Researcher: The target is a DNA alkylation repair enzyme-like protein from Rickettsiales, possibly a single domain of it: MDMEDLSRLITSEFNEEKFLVLAILIMQYQTAQDKEFLYNFYLNSIKHVNNWNLVDASAHHIIGAYLWDKEKDYLFTLTKSEILWERRIAIVVTWYFIKNNTLNTTFEIAKLLLNDKHDLMYKAVGWMLREAGKKDAKQ

The starting binder is a nanobody, numbered sequentially along its chain: QVQLQESGGGLVQPGGSLRLSCAASGFTFSIVSMRWYRQAPGEEREFVAFIIDDGGVTNYADSVKGRFTISRDNGKNTLYLQMNSLKPEDTAVYFCVAVGPAGRKSWGQGTQVTVSS

Predicted structure:
Amino acid sequence: MDMEDLSRLITSEFNEEKFLVLAILIMQYQTAQDKEFLYNFYLNSIKHVNNWNLVDASAHHIIGAYLWDKEKDYLFTLTKSEILWERRIAIVVTWYFIKNNTLNTTFEIAKLLLNDKHDLMYKAVGWMLREAGKKDAKQ
Amino acid sequence: QVQLQESGGGLVQPGGSLRLSCAASGFTFSIVSMRWYRQAPGEEREFVAFIIDDGGVTNYADSVKGRFTISRDNGKNTLYLQMNSLKPEDTAVYFCVAVGPAGRKSWGQGTQVTVSS
Repeated sequence: MDMEDLSRLITSEFNEEKFLVLAILIMQYQTAQDKEFLYNFYLNSIKHVNNWNLVDASAHHIIGAYLWDKEKDYLFTLTKSEILWERRIAIVVTWYFIKNNTLNTTFEIAKLLLNDKHDLMYKAVGWMLREAGKKDAKQ
Repeated sequence: QVQLQESGGGLVQPGGSLRLSCAASGFTFSIVSMRWYRQAPGEEREFVAFIIDDGGVTNYADSVKGRFTISRDNGKNTLYLQMNSLKPEDTAVYFCVAVGPAGRKSWGQGTQVTVSS
């Protein structure tokens, strides 16, 4: 399945087809020479990543892995989005950093999201703070 | 082509103030995070402040917190740094930096700030 096919399929009304696209993208990302191209594909498709399971399965694998060694300004931009899933992406992305023993970004992003009253945001922020707490205790 | 032009630098006494400006062109300014960096002679470039695309989040280096204010005017494609209570340690070339969603930095040419009696 080429990138043109992925671009069409990510717009599907069926969550399962979107999930398939993201799974393929994650697999391609792991071996790609041009990781920035795949990162930009994810960003250009972000409006279609519109359910908690799509976010949680993909965001840290693409955005987290890509921004790991780069400036993370974009995550702070996402915390202000009117779109729930973009705010969820901002915090769930930091799961990649936690797994790599970097906790500060989780705390900074969580602080910006403390007043977000949406249940799915409360759960995502709580989840990431718990993961960061587990890593910090082992250190 | 991303273009960033700093201005407003100069010589100022300790305790004084300066306002730096950065005129941006060649990209959509309103969707880009902006930063100030500075570099003193013989030192590496140092982060000073950042501001996200709509201005809703700012952050500062500890050494300038409370004295410097970053702001932006997206209608004029301009980034600002208000520098108050200036100290000799603030002497540096100040750089305007644009940071895209992919984390790529684009640098201005810099403007000299000198704090001296």

Modeller: All structures and binding effects here are computational predictions, with no experimental measurement behind them.

Researcher: With R35L, is binding to the target tightened or loosened?

Modeller: Greatly loosened, by the look of the prediction. Arg35, in the binder's CDR1, packs against the target's Glu71 and forms salt bridges with it and Asp73. Leucine cannot pair with these acids, which probably explains why the variant has no reliable pose.

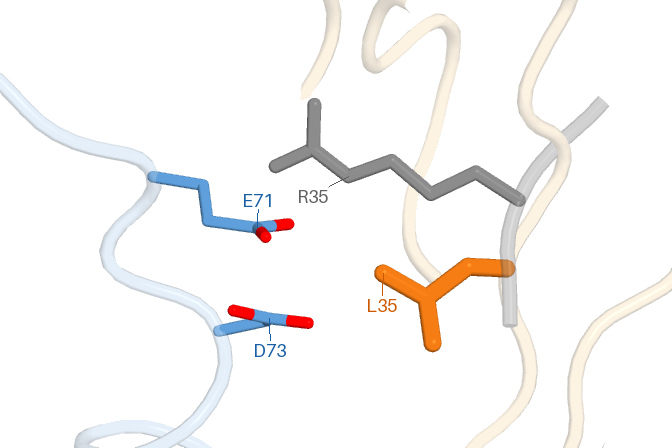
R35L beside the target's Glu71 and Asp73, with the old side chain gray, the new one orange and target residues blue. The close-ups each come from a single predicted structure, whose polar contacts are dashed; the discussion ignores those that don't recur across predictions.

Researcher: What's the verdict on R35Y?

Modeller: Very unfavourable, with much weaker predicted binding and an uncertain placement. Tyrosine can donate a hydrogen bond, but like leucine it is uncharged. This acidic patch seems to need arginine's charge and reach.

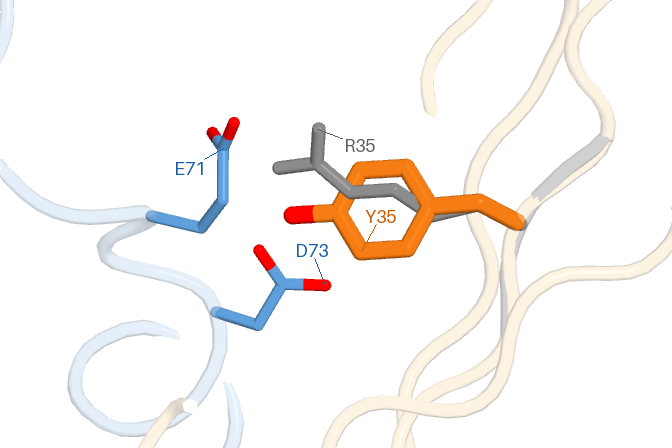
R35Y laid onto the earlier pose, near the target's Glu71 and Asp73.

Researcher: Rate V99Q+A102V+G103Y as positive, negative or null for affinity.

Modeller: Strongly negative, the model suggests. In the binder's CDR3, Val99 rests on the target's Asp73, Ala102 sits against Tyr39 and Tyr66, and Gly103 grazes Glu71. Every replacement is larger and may crowd the loop, but without a dependable pose I cannot single one out.

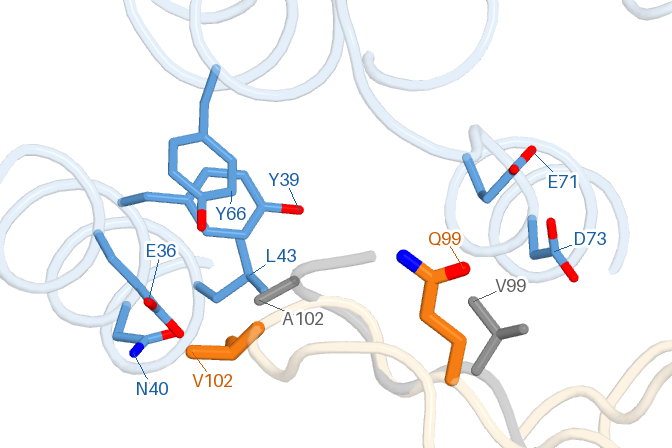
A102V and V99Q overlaid on the earlier pose, with target residues including Tyr39, Tyr66 and Asp73.

Researcher: Before I put G100S+A102G+R104Y on the order sheet, does it hurt binding?

Modeller: No, it is predicted to help, and this variant becomes the incumbent. The binder's Arg104 gives up a salt bridge to the target's Glu36, while Tyr104 hydrogen-bonds to Tyr66 and packs against Lys70. Gly102 only brushes the tyrosines that alanine packed on, and position 100 has no steady contact before or after.

Nearby, the binder's Val99 now reaches the target's Glu71, and Gly103 makes a backbone-to-backbone hydrogen bond with it. CDR3 seems to settle better against that target loop, though the mutations share the credit.

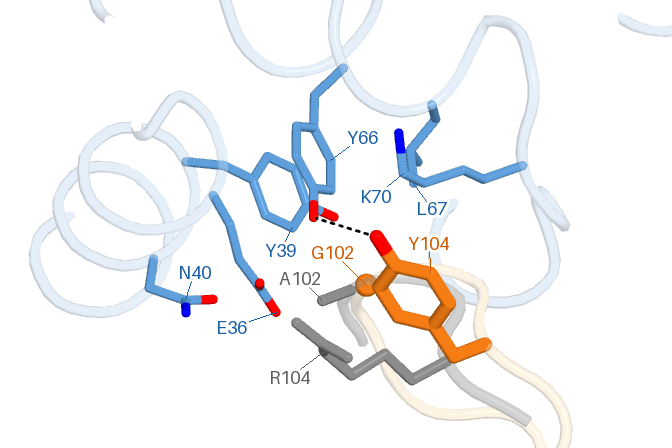
A102G and R104Y among target residues including Glu36, Tyr39, Tyr66 and Lys70.

Researcher: Does F50M+D53S+V99K tighten or loosen binding?

Modeller: It loosens it sharply in the prediction, leaving no trustworthy pose. In the binder's CDR2, Phe50 lies against the target's Phe76 and Asp53 just touches Thr77, while Val99 packs on Glu71 and Asp73. Lysine might seem suited to those acids, but it may not fit where compact valine does. Losing the aromatic pairing could equally be responsible.

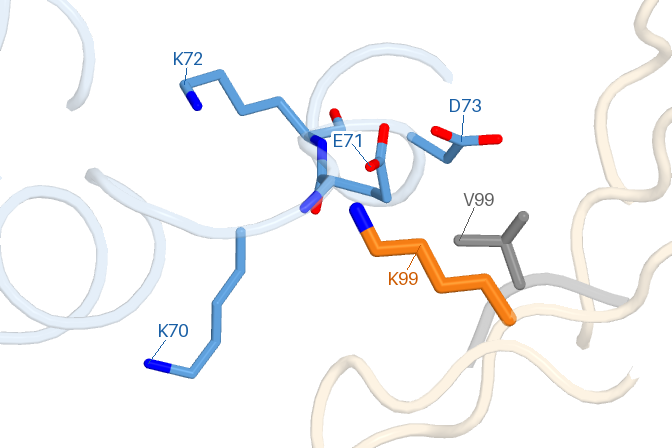
V99K superimposed on the earlier pose, beside the target's Lys70, Glu71, Lys72 and Asp73.

Researcher: And the verdict on I52T?

Modeller: Unfavourable, with weaker computed binding. The binder's Ile52 packs on Phe76, Thr77 and Lys80 along a target helix. Threonine keeps Phe76 and Thr77 but no longer reaches Lys80. Being smaller and more polar, it probably covers this surface less well.

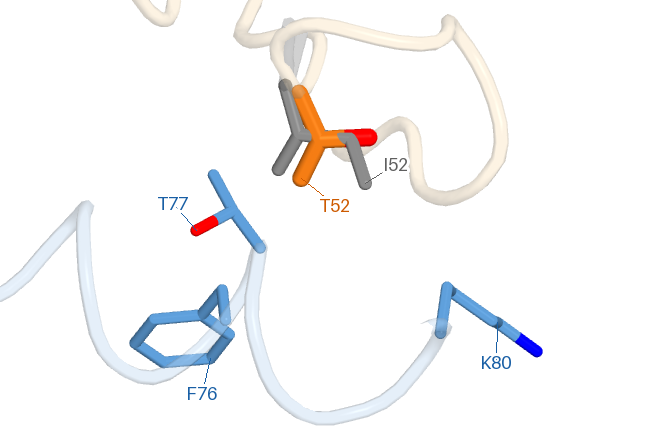
I52T facing the target's Phe76, Thr77 and Lys80.

Researcher: Is D53E positive, negative or null for affinity?

Modeller: Negative, most likely, going by the model. The binder's Asp53 hardly meets the target's Thr77, whereas the longer glutamate packs against it and hydrogen-bonds to it. These contacts don't explain the decline, and they show that an added hydrogen bond need not improve a design.

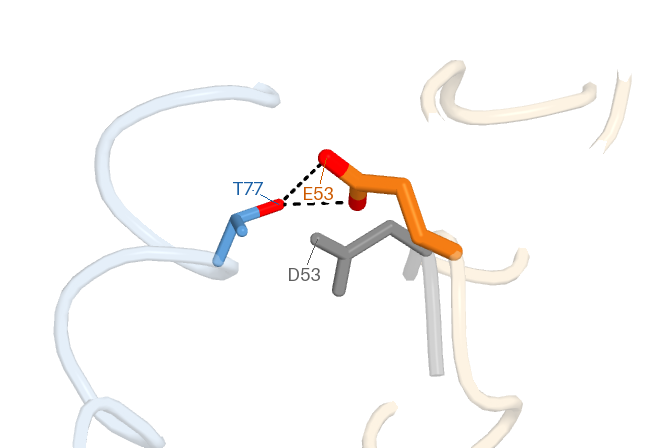
D53E next to the target's Thr77.

Researcher: Would ordering D53Y cost me any binding?

Modeller: Yes, predicted binding suffers badly, and the nanobody cannot be placed with confidence. A bulky ring replaces a small acid at the edge of the target's Thr77. Since glutamate also fares worse, I infer that this binder position tolerates extra size poorly.

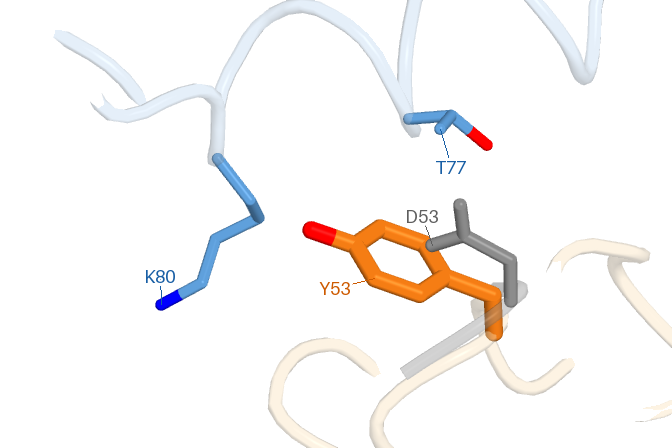
D53Y near the target's Thr77 and Lys80.

Researcher: With R35A+G103L+Y104R, is binding tighter or looser?

Modeller: Far looser, as modelled, with no convincing pose. The binder loses Arg35's salt bridges, gains bulk where Gly103 bonds to the target's Glu71, and gives up the tyrosine against Tyr66 and Lys70. The earlier mutations at 35 make R35A a plausible cause, but the others may contribute.

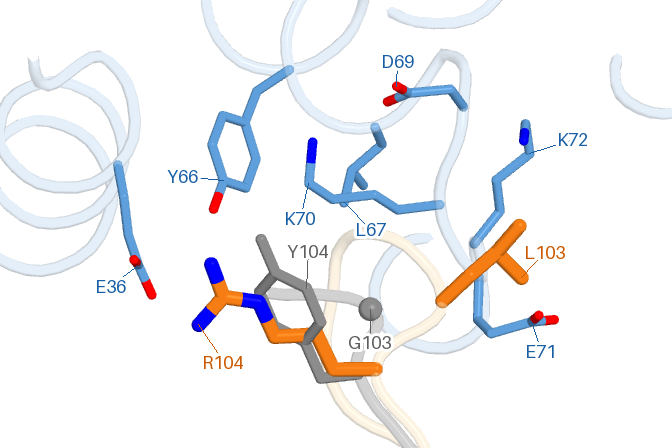
G103L and Y104R laid onto the earlier pose, with target residues including Tyr66, Lys70 and Glu71.

Researcher: What's the verdict on G102S?

Modeller: Unfavourable: binding is expected to weaken. The binder's Gly102 lightly touches the target's Tyr39, Tyr66, Leu67 and Lys70. Serine adds only glancing contacts with Glu36 and Asn40, while neighbouring Gly103 loses its backbone hydrogen bond to Glu71. Even a small side chain may shift the loop out of position.

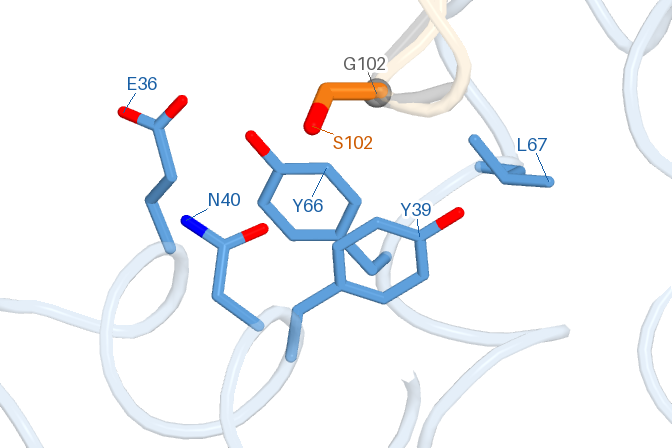
G102S surrounded by the target's Glu36, Tyr39, Asn40, Tyr66 and Leu67.

Researcher: How do you rate G103P for affinity?

Modeller: Strongly negative in the prediction, and the binding mode becomes unclear. The binder's Gly103 pairs its backbone with that of the target's Glu71. Proline has no amide hydrogen to donate and restricts backbone angles, either of which could disrupt that pairing.

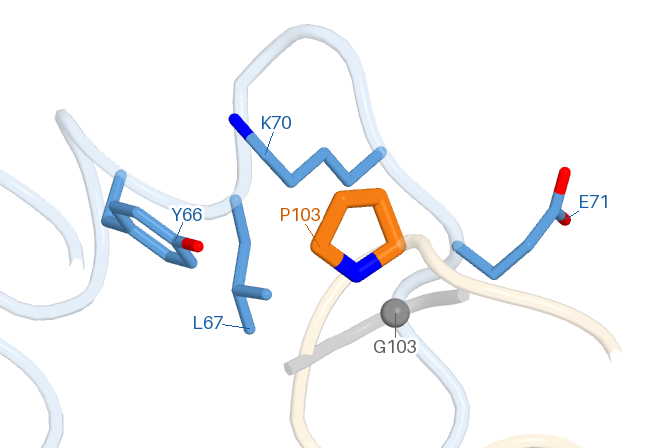
G103P overlaid on the earlier pose, near the target's Tyr66, Leu67, Lys70 and Glu71.

Researcher: Before I order G56Y+V57Y+V99K, tell me whether it hurts binding.

Modeller: Yes, severely, according to the model, which finds no firm placement. In the binder's CDR2, Gly56 skims the target's Lys80, and Val57 packs against Lys80 and Leu112. Tyrosines may be too large there. V99K again replaces the valine on Glu71 and Asp73, but it never appears alone, so its part is unresolved.

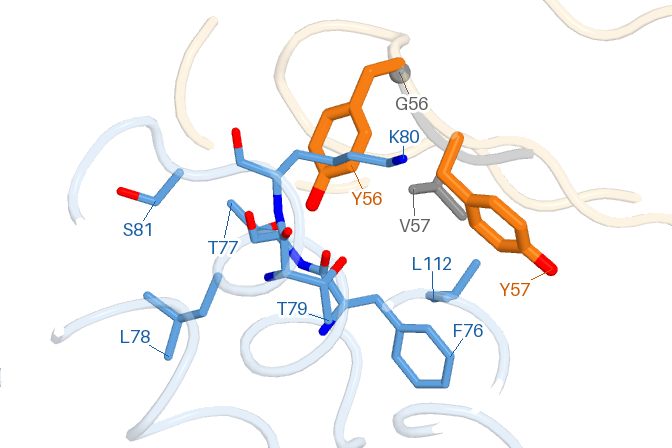
V57Y and G56Y set on the earlier pose, with target residues including Phe76, Lys80 and Leu112.

Researcher: Does G103E tighten binding or loosen it?

Modeller: It is predicted to loosen it greatly, again without a reliable pose. Glutamate keeps the amide hydrogen that proline lacks, but brings bulk and negative charge close to the target's Glu71. Every replacement of the binder's Gly103 has fared badly, alone or in company, suggesting a need for glycine's small size or flexibility.

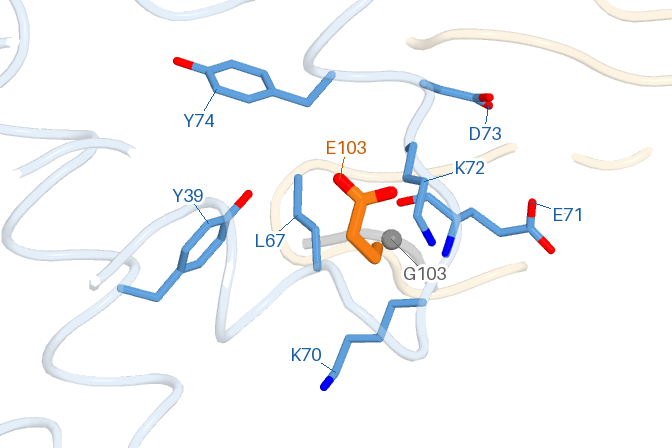
G103E among target residues including Lys70, Glu71 and Asp73.

Researcher: Your verdict on G56K?

Modeller: Unfavourable, with lower predicted affinity. Like the binder's Gly56, lysine makes only marginal contact with the target's Lys80. Repulsion between like charges or the loss of glycine's flexibility could be the reason, but the contacts don't settle it.

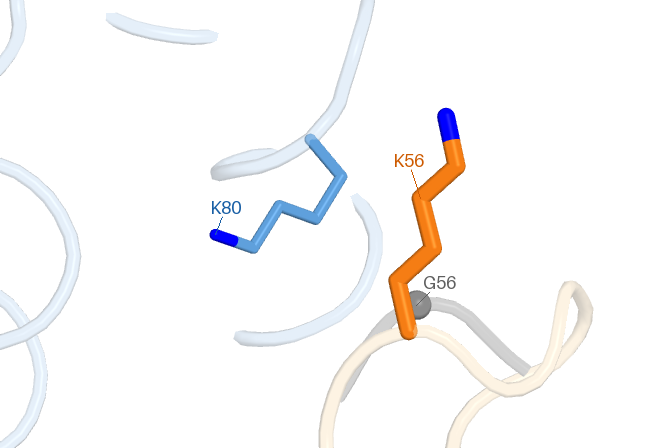
G56K beside the target's Lys80.

Researcher: Rate P101I for affinity: positive, negative or null?

Modeller: Positive, most likely, on the computed result, so it joins the incumbent. In the binder's CDR3, Pro101 packs on the target's Tyr74 and makes a backbone hydrogen bond to Tyr39. Isoleucine preserves both and also reaches Leu43. Its branched hydrocarbon side chain probably fills this hydrophobic patch among the helices more fully.

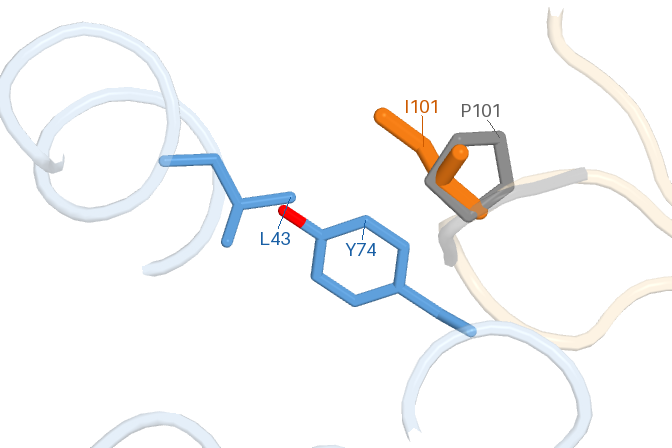
P101I against the target's Leu43 and Tyr74.

Researcher: If M34S goes on the order sheet, does binding suffer?

Modeller: No, predicted binding improves greatly, and this is the new incumbent. Neither methionine nor serine at this CDR1 position makes steady contact with the target. However, the binder's Val32 now packs on the target's Asp73 and Tyr74, while Ile52 loses its contact with Lys80. Position 34 usually points into a nanobody's core, so a smaller residue may let CDR1 sit differently, though that is an inference.

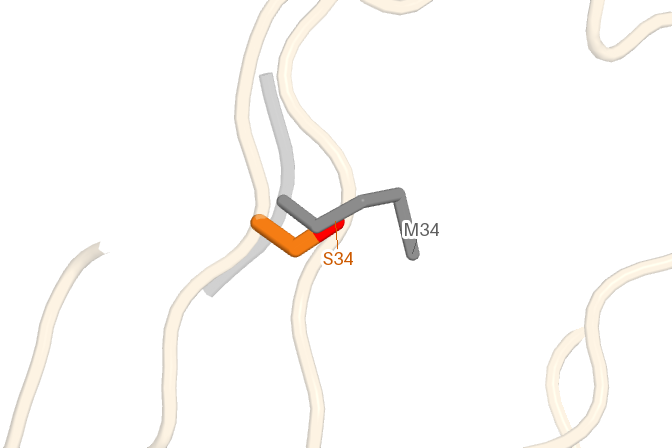
M34S, with no target residue close enough to be drawn.

Researcher: With S33K+F50L+I52Q, is binding tightened or loosened?

Modeller: Much loosened, by the look of the model, and no pose is convincing. The binder's Ser33 hydrogen-bonds to the target's Asp73, Phe50 packs on Asp73 and Phe76, and Ile52 covers Phe76 and Thr77. Lysine may be too long for serine's place, leucine removes the ring and glutamine makes a hydrophobic contact polar. Their effects cannot be separated.

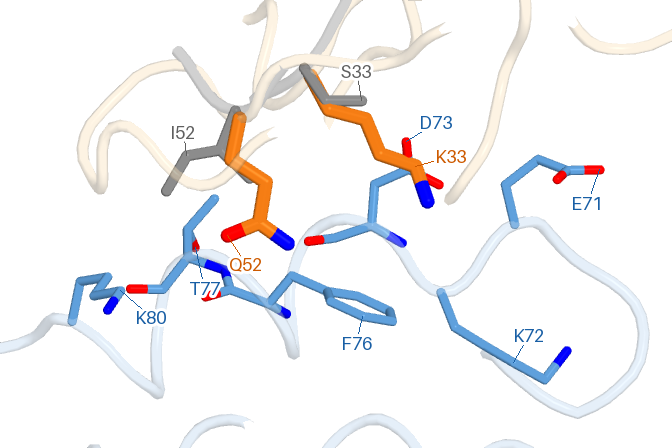
I52Q and S33K laid onto the earlier pose, with target residues including Asp73, Phe76 and Thr77.

Researcher: Which design comes out best overall?

Modeller: The one carrying M34S+G100S+P101I+A102G+R104Y: QVQLQESGGGLVQPGGSLRLSCAASGFTFSIVSSRWYRQAPGEEREFVAFIIDDGGVTNYADSVKGRFTISRDNGKNTLYLQMNSLKPEDTAVYFCVAVSIGGYKSWGQGTQVTVSS

It is predicted to bind far better than the starting design, with a confidently modelled interface.

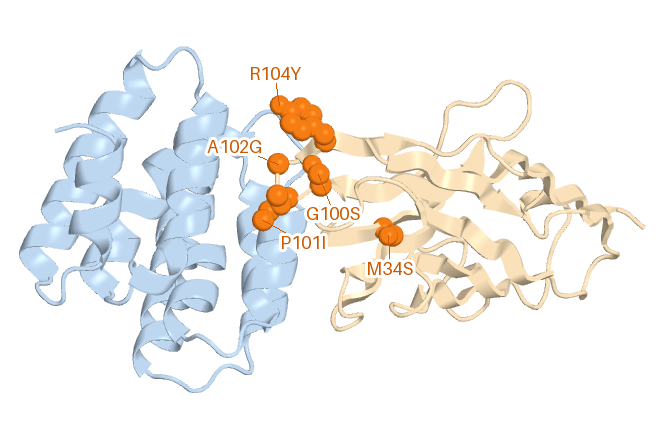
The whole final complex, with the target pale blue, the binder pale orange and side chains that differ from the start as orange spheres.

Researcher: What does this target want from a binder?

Modeller: The predictions favour positive charge and close packing around its Glu71 and Asp73. The binder's Arg35 forms salt bridges with both, Lys105 pairs with Glu71 and Ser33 hydrogen-bonds to Asp73, with compact Val32 and Val99 packed alongside.

Elsewhere they favour hydrophobic side chains: the binder's Phe50 and Ile52 on the target's Phe76, Val57 on Lys80 and Leu112, and Ile101 on Leu43 and Tyr74. In CDR3, glycines at 102 and 103 appear to support the backbone bond to Glu71. Tyr104 packs on the target's Lys70, although its hydrogen bond to Tyr66 is absent from the final model. Away from direct contact, serine is preferred to methionine at 34.

They argue against removing the binder's charge at 35, adding side chains at 102 or 103, making 52 smaller and polar, enlarging 53, or putting lysine at 56.